Engineer: Which surface does our binder cover? The target is a cupin type-2 domain-containing protein from Burkholderiaceae, and the binder is a 67-residue minibinder.

Target sequence: MSELAIDKPGFFKKDELPTQVNQAQMVQQLLTGRNGMVVWSKIKAGTFTAAHTHHNEQITWVISGRMDFRLGDEKRTCVAGDLLLIPGNVEHEVLYVDECEIIEFFTPPRLDLFPAAAHSVFGI

Starting binder sequence: MSAAQRKRIAMLRNIIAWYKKQIAAIKALIKHYKGKRPYLVKVLEEMLEEYKEELKDYIRQLEEAEQ

Structure prediction before any mutation:
């Protein structure tokens, strides 16, 4: 499980962060500060994230793979090296054409992504 | 009501739902870490109060927009 690191400074290695799998079967590692969160994700080819919004501002950095991204009314095929800025409350959707790796930054953090935050709902 | 007004109301409702989800998440994290990580719990309690104030402000904005 991912650790919350918002209460003091620290040094981290990505490979030592807990790995989790979300409902969309993305393999993820998370680190959150008080004001910002980073999420590393590996995503299987063919994965589709349907149109949605969230209050977080999001920056997505494409590390590898190809994805067809819709940001509001604008569509782009994004590849390694591309960066996207998704302002809060802007609708977006994405089709991951290939297996993709991305790094995403959220402000404020998405605290509901941590398993302990959903512990009572999951009943695990 | 104009199309712009309907979009604003829908956006405010989505923001309010988002804050409610985060507040529930923060409360669950506080419960989970209480007695284990006191500094983390203190930061989470501060964030909880901040989010409650933001939620209250967005509810006020929605009420004003719906009049």
């Amino acid at each position: 499980m991912s650790e919350l690191a918002i209460d003091k400074p620290g040094f981290f290695k990505k490979d030592e962060l807990p790995t989790q799998v979300n409902q969309a079967q993305m393999v993820q590692q998370l680190l959150t500060g008080r004001n910002g969160m980073v999420v590393w994700s590996k995503i299987k080819a063919g994965t589709f994230t349907a149109a949605h919004t969230h209050h977080n501002e999001q920056i997505t950095w494409v590390i590898s793979g190809r994805m067809d991204f819709r940001l509001g009314d604008e569509k782009r095929t994004c590849v390694a090296g591309d960066l996207l800025l998704i302002p809060g409350n802007v609708e977006h959707e994405v089709l991951y054409v290939d297996e993709c790796e991305i790094i995403e930054f959220f402000t404020p953090p998405r605290l509901d992504l941590f398993p302990a935050a959903a512990h009572s709902v999951f009943g695990i | 009501m104009s199309a712009a007004q309907r979009k604003r109301i829908a956006m405010l409702r989505n923001i309010i739902a988002w804050y409610k989800k985060q507040i529930a998440a923060i409360k669950a994290l506080i419960k989970h870490y209480k007695g284990k990580r006191p500094y983390l719990v203190k930061v989470l309690e501060e964030m909880l109060e901040e989010y409650k104030e933001e939620l209250k402000d967005y509810i006020r904005q929605l009420e004003e927009a719906e009049q």

Analyst: Mostly loops, plus short helical stretches. The binder's first helix runs past the target's His54, His55, Asn56, Asn89 and Pro108, then over Leu111, Asp112, Ala116 and Ala117. Its connecting loop and second helix cover the target's N-terminal segment, Glu3 to Asp7, and Arg34. All structures and outcomes here are computed predictions, with no experimental check.

Engineer: What does changing the binder's Ile26 to Val, in the first helix, do?

Analyst: It is predicted to be neutral. Ile26 rests against the target's Leu111, while valine, a carbon shorter, only grazes it. That bit of hydrophobic contact seems dispensable. The starting design remains the current lead.

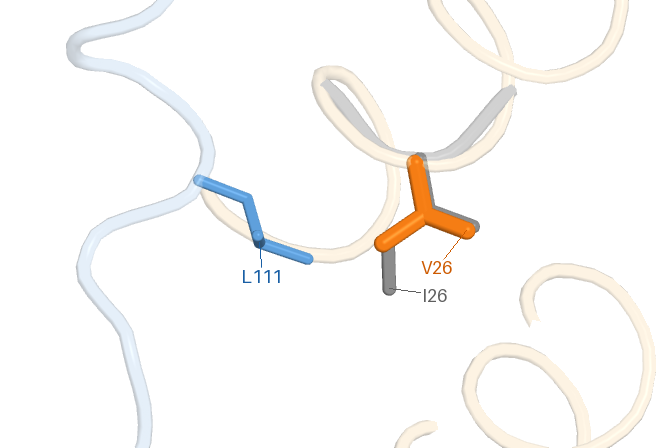
Ile26 to Val beside the target's Leu111, with the old side chain gray, the new one orange and target residues blue. Each close-up shows one of several predicted models, with close polar atoms joined by dashes; a bond that most other predictions lack is treated as absent in the text.

Engineer: And Gln22 to Tyr, one turn earlier?

Analyst: Predicted affinity rises. Gln22 hydrogen-bonds to the target's Asp112 and Leu111 backbone. Tyrosine instead bonds to the Pro109 backbone and lies against Leu111 and Phe122, so a ring with a polar tip probably suits this partly hydrophobic patch. The binder's Leu29 also gains Leu111 and Tyr51 gains Pro108, though Met11, Lys21 and Ala25 lose contacts. This variant becomes the current lead.

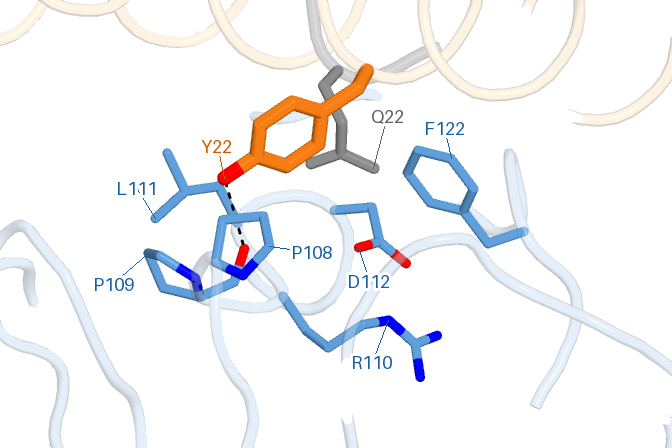
Gln22 to Tyr with the target's Pro109, Leu111, Asp112 and Phe122.

Engineer: What about Glu46 to Asn in the second helix?

Analyst: Predicted binding is weaker. Glu46 forms a salt bridge with the target's Arg34, whereas the shorter, uncharged asparagine finds no lasting partner. The binder's Tyr51 also leaves Pro108. Losing the charge pair is the likely cost, and Glu46 stays.

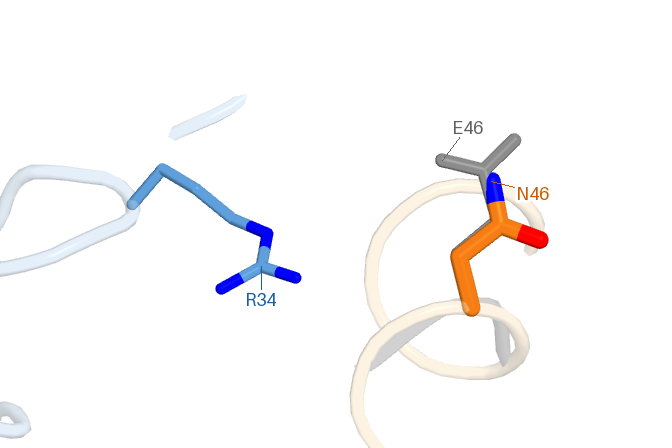
Glu46 to Asn near the target's Arg34.

Engineer: How does Leu44 to Glu, in the same helix, fare?

Analyst: It is far less likely to bind, by the model. Leu44 sits against the target's Leu4, and with glutamate the binder cannot be placed reliably. A charge in this hydrophobic setting may disturb the interface, the pairing of the binder's helices, or both.

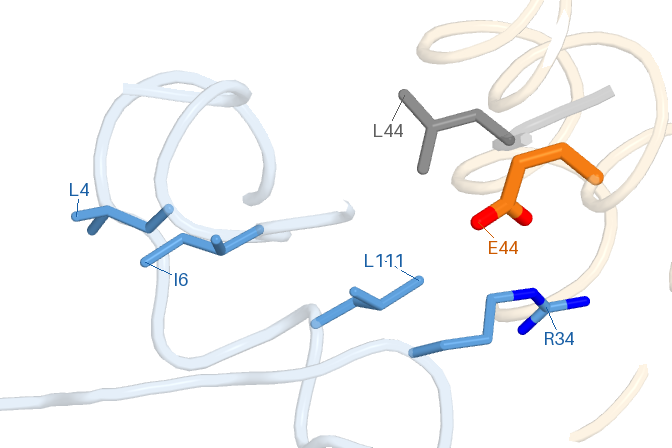
Leu44 to Glu with the target's Leu4, Ile6, Arg34 and Leu111.

Engineer: Suppose we combine Gln5 to Arg, Ala10 to Arg and Ile16 to Val in the first helix with Glu66 to Lys in the second.

Analyst: Predicted affinity is higher, and all four edits enter the current lead. None of these positions holds a persistent contact with the target before or after, so contacts don't explain the gain. The binder becomes more positive, which could affect long-range electrostatics, but no single edit can be credited.

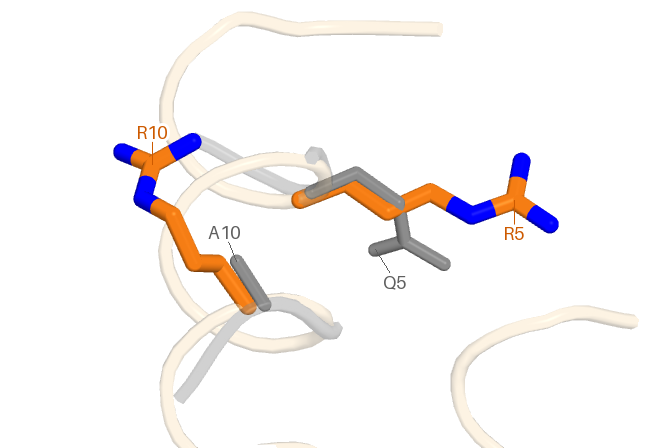
Gln5 to Arg and Ala10 to Arg, with no target residue near enough to draw.

Engineer: What happens with Ile15 to Val, Trp18 to Gln, Leu40 to Met and Met47 to Trp, across both helices?

Analyst: Predicted affinity falls sharply. Trp18 spans the target's His54, His55, Asn56 and Pro108. Glutamine hydrogen-bonds to Thr53 and His55 but gives up Asn56 and Pro108. Val15 loses the target's His55 and only brushes Asn89. Met40 keeps leucine's partners, Trp47 adds Ile6, Pro109 and Leu111, and the binder's Tyr22 trades its Pro109 bond for others. The new contacts may not replace the broad tryptophan ring, but the edits can't be separated.

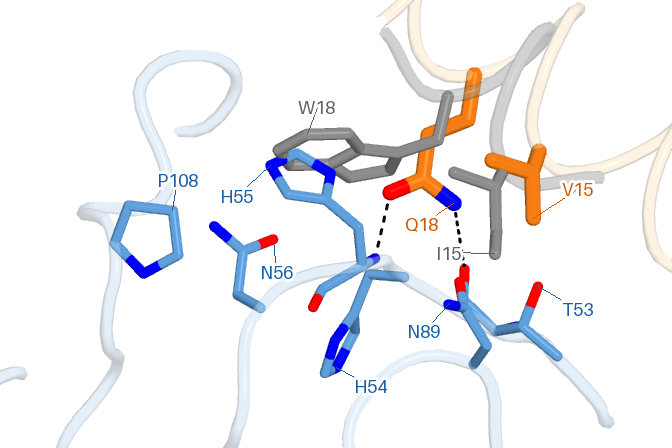
Trp18 to Gln and Ile15 to Val with the target's Thr53 to Asn56, Asn89 and Pro108.

Engineer: What if Tyr22 goes back to Gln in the current lead?

Analyst: The reversal is predicted to be deleterious. Glutamine recovers its bonds to the target's Leu111 backbone and Asp112, but the bond to Pro109 goes. Farther off, the binder's Tyr33 loses its hydrogen bonds to Glu3 and Leu4. Tyrosine is again preferred, perhaps partly for how it seats the whole binder.

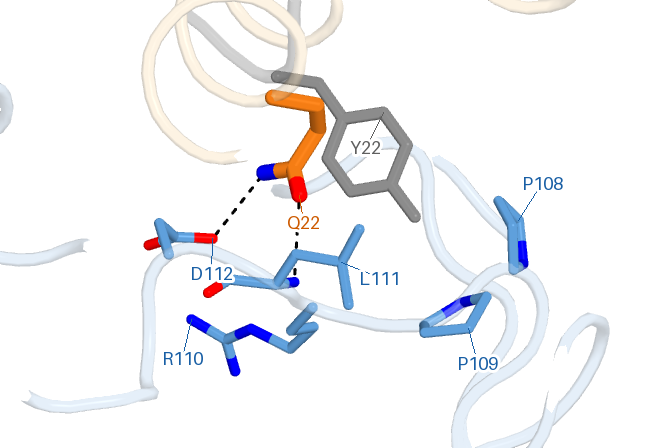
Tyr22 to Gln beside the target's Pro108 to Asp112.

Engineer: How about Tyr22 to Trp, Ala28 to Val, Leu29 to Met and Tyr33 to Trp, all in the first helix?

Analyst: Predicted binding is much weaker. Trp22 keeps the bond to the target's Pro109 and adds Arg110 and Phe122. Val28 merely skims Ala117 and its neighbors, and Met29 exchanges Ala116 for Leu4 and Phe114. Trp33 loses all of tyrosine's hold on Glu3 and Leu4. That could matter, as could the extra bulk along the helix, but the variant doesn't single out a cause.

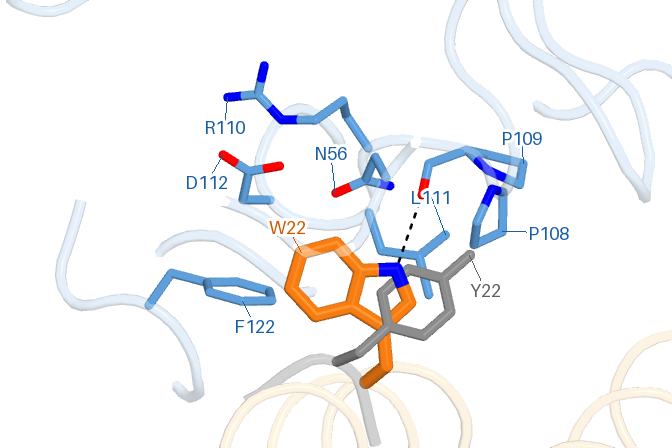
Tyr22 to Trp with the target's Asn56, Pro108 to Asp112 and Phe122.

Engineer: In the connecting loop, what does Arg37 to Met do?

Analyst: Predicted affinity is lower. Arg37 makes a salt bridge with the target's Asp7 and a hydrogen bond to the Leu4 backbone. Methionine can make neither and just leans on Glu3. The binder's Tyr33, Leu40 and Leu44 also lose contacts there, suggesting that arginine helps hold this segment in place.

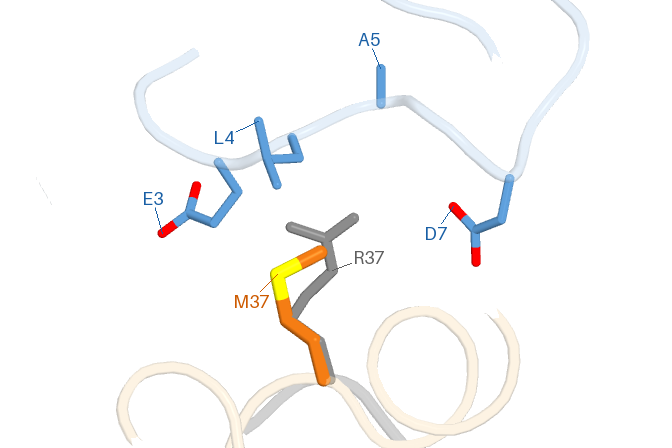
Arg37 to Met with the target's Glu3, Leu4, Ala5 and Asp7.

Engineer: And Tyr22 to Trp by itself?

Analyst: By the model, that variant is much less likely to bind. Tryptophan touches the target's Pro109, Arg110 and Leu111, this time without the backbone hydrogen bond. The binder's Tyr33 again loses its bonds to Glu3 and Leu4. Since both Trp22 variants fare poorly, with or without the Pro109 bond, the larger ring probably fits badly.

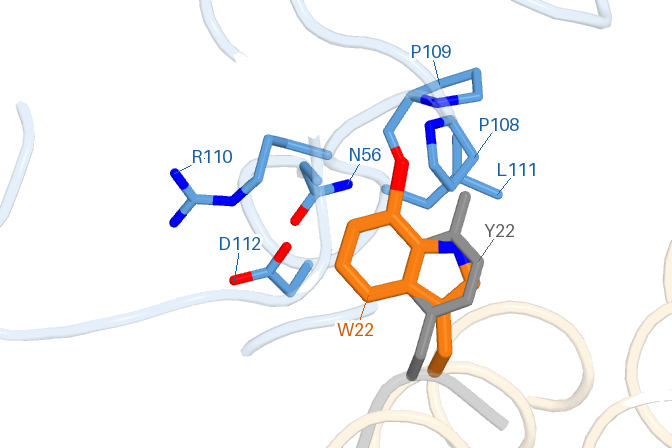
Tyr22 to Trp alone, with the target's Asn56 and Pro108 to Asp112.

Engineer: What comes of Tyr39 to Lys, near the start of the second helix?

Analyst: The edit is predicted to be beneficial and joins the current lead. Either side chain only grazes the target's Asp7. Meanwhile the binder's Leu40 loses Ile6, and Arg37 comes near the target's like-charged Lys8, so the contacts offer little explanation. Lysine may feel some attraction to Asp7, though no salt bridge appears.

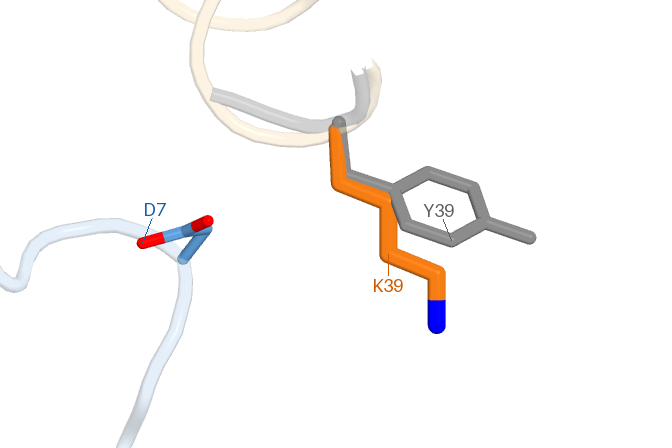
Tyr39 to Lys near the target's Asp7.

Engineer: What about Ile15 to His, Tyr19 to Asn, Lys21 to Met and Ala25 to His along the first helix?

Analyst: Predicted affinity drops steeply. His15 keeps the target's His55 but loses Asn89. Asn19 gives up tyrosine's contact and hydrogen bond with His55, and Met21 leaves Val121 and Phe122. His25 gains a bond to the Ala117 backbone, but the binder's unedited Trp18 loses His54 and Asn56. The grip on the histidine loop seems to loosen, though no one edit can be blamed.

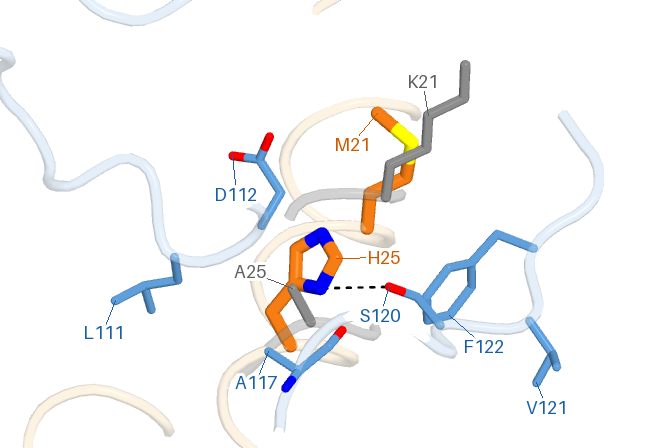
Ala25 to His and Lys21 to Met with the target's Asp112, Ala117, Val121 and Phe122.

Engineer: How does Met47 to Phe do in the second helix?

Analyst: The model makes it less likely to bind. Met47 lies along the target's Arg34. Phenylalanine keeps that contact and adds Ile6 and Leu111, but the binder's Glu50 loses its salt bridge to Arg34. A rigid ring may disturb the arginine's surroundings more than the added contact is worth.

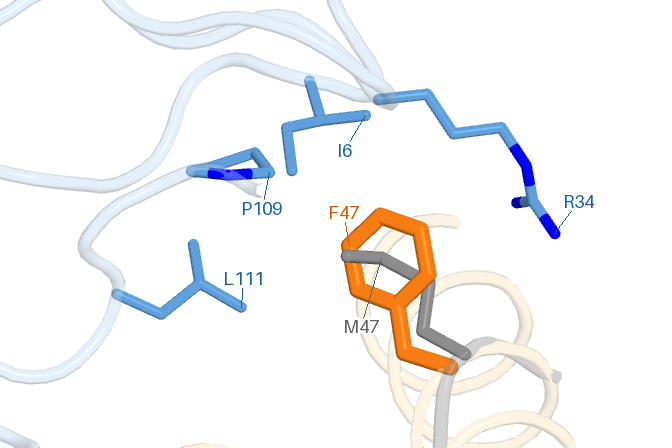
Met47 to Phe with the target's Ile6, Arg34, Pro109 and Leu111.

Engineer: And Lys21 to Leu, Tyr22 to Leu, Leu44 to Arg and Met47 to Phe together?

Analyst: Predicted binding is far weaker, and no dependable bound arrangement emerges, so new contacts can't be read. Leucine lacks the hydroxyl that Tyr22 can offer the target's Pro109, and its effect at Lys21, beside Val121 and Phe122, is unknown. Phe47 is already unfavorable alone. Arg44, like the earlier glutamate, puts a charge near the target's leucines. Any of these could contribute.

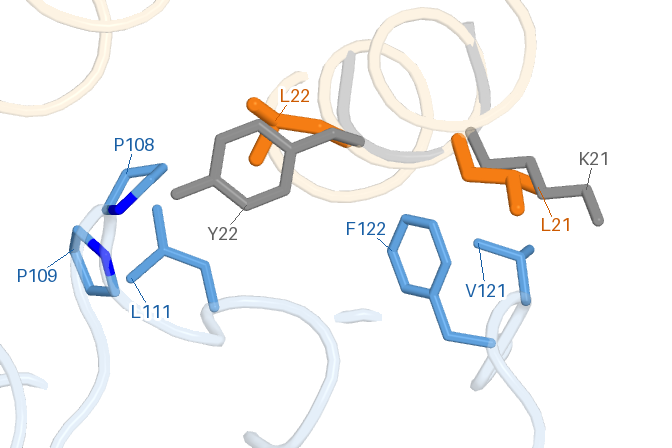
Tyr22 to Leu and Lys21 to Leu, overlaid on the earlier design's pose, with the target's Pro109, Leu111, Val121 and Phe122.

Engineer: What does Leu40 to Phe, early in the second helix, give?

Analyst: A large fall in predicted affinity. Leu40 nestles against the target's Leu4 and Asp7, while phenylalanine meets Ile6 instead. The binder's Leu29 and Tyr33 lose interactions with Leu4, and Tyr22 loses close contact with Pro109. The ring may be too bulky to let the N-terminal segment settle.

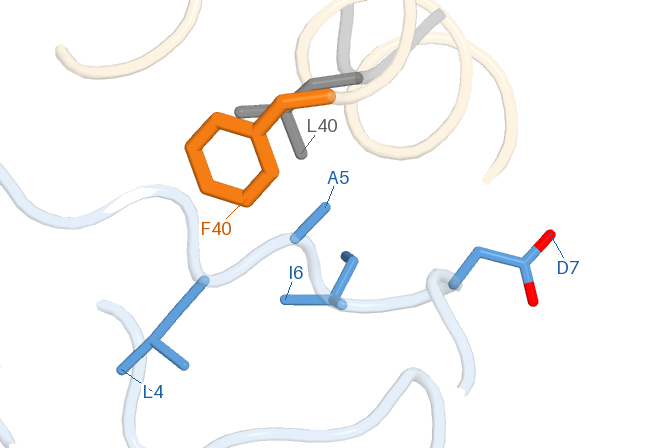
Leu40 to Phe with the target's Leu4 to Asp7.

Engineer: And Ile15 to Leu in the first helix?

Analyst: Predicted affinity is lower. Ile15 reaches the target's His55 and Asn89, but leucine reaches only His55. The binder's Tyr19 also loses its hydrogen bond to His55, and Tyr22 and Ala25 lose contacts. The two side chains are isomers, so shape probably makes the difference.

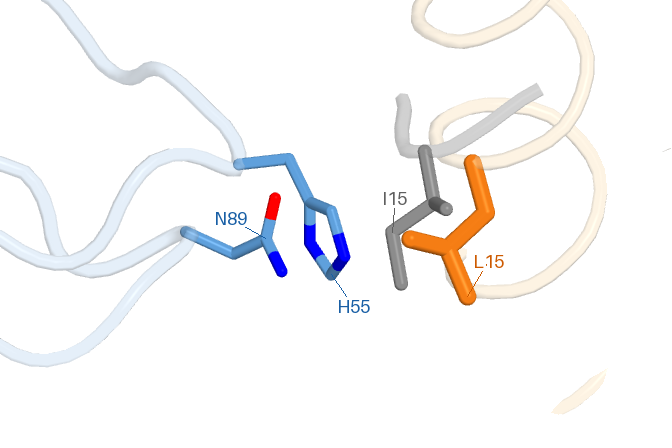
Ile15 to Leu with the target's His55 and Asn89.

Engineer: Which design comes out best overall?

Analyst: The current lead, carrying Gln5 to Arg, Ala10 to Arg, Ile16 to Val, Gln22 to Tyr, Tyr39 to Lys and Glu66 to Lys. Its predicted binding is much stronger than the starting design's, and its interface is modelled with confidence.

Final sequence: MSAARRKRIRMLRNIVAWYKKYIAAIKALIKHYKGKRPKLVKVLEEMLEEYKEELKDYIRQLEEAKQ

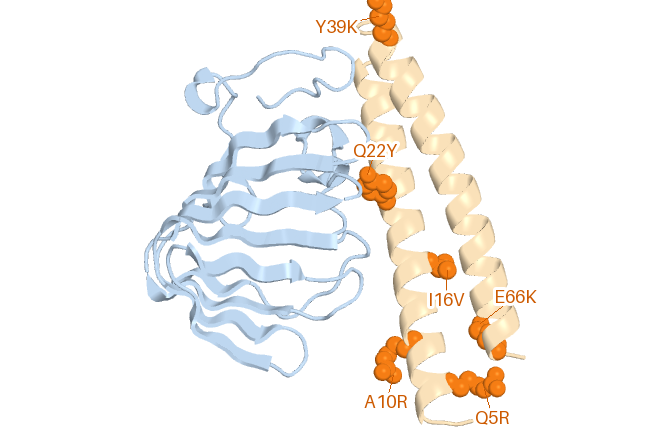
The final complex, with the target pale blue, the binder pale orange and side chains that differ from the start as orange spheres.

Engineer: So what does this target want from a binder?

Analyst: The predictions favor closely fitted side chains backed by polar anchors. At the target's histidine loop, they favor the binder's branched Ile15, alongside aromatic Trp18 and Tyr19, though those two are changed only in combinations. Beside the target's Pro109 and Leu111, tyrosine at position 22 beats both glutamine and tryptophan, while position 26 tolerates valine.

The target's N-terminal segment is best met by the binder's positive Arg37 and aliphatic Leu40 and Leu44, with Tyr33 adding hydrogen bonds. The target's Arg34 suits acidic Glu46 and Glu50 and flexible Met47. Variants with more positive charge outside the main contacts are also favored, for uncertain reasons.

The predictions argue against charge at binder position 44, removing the salt bridges at 37 or 46, and bulkier rings at 22, 40 or 47, even when they reach more of the target.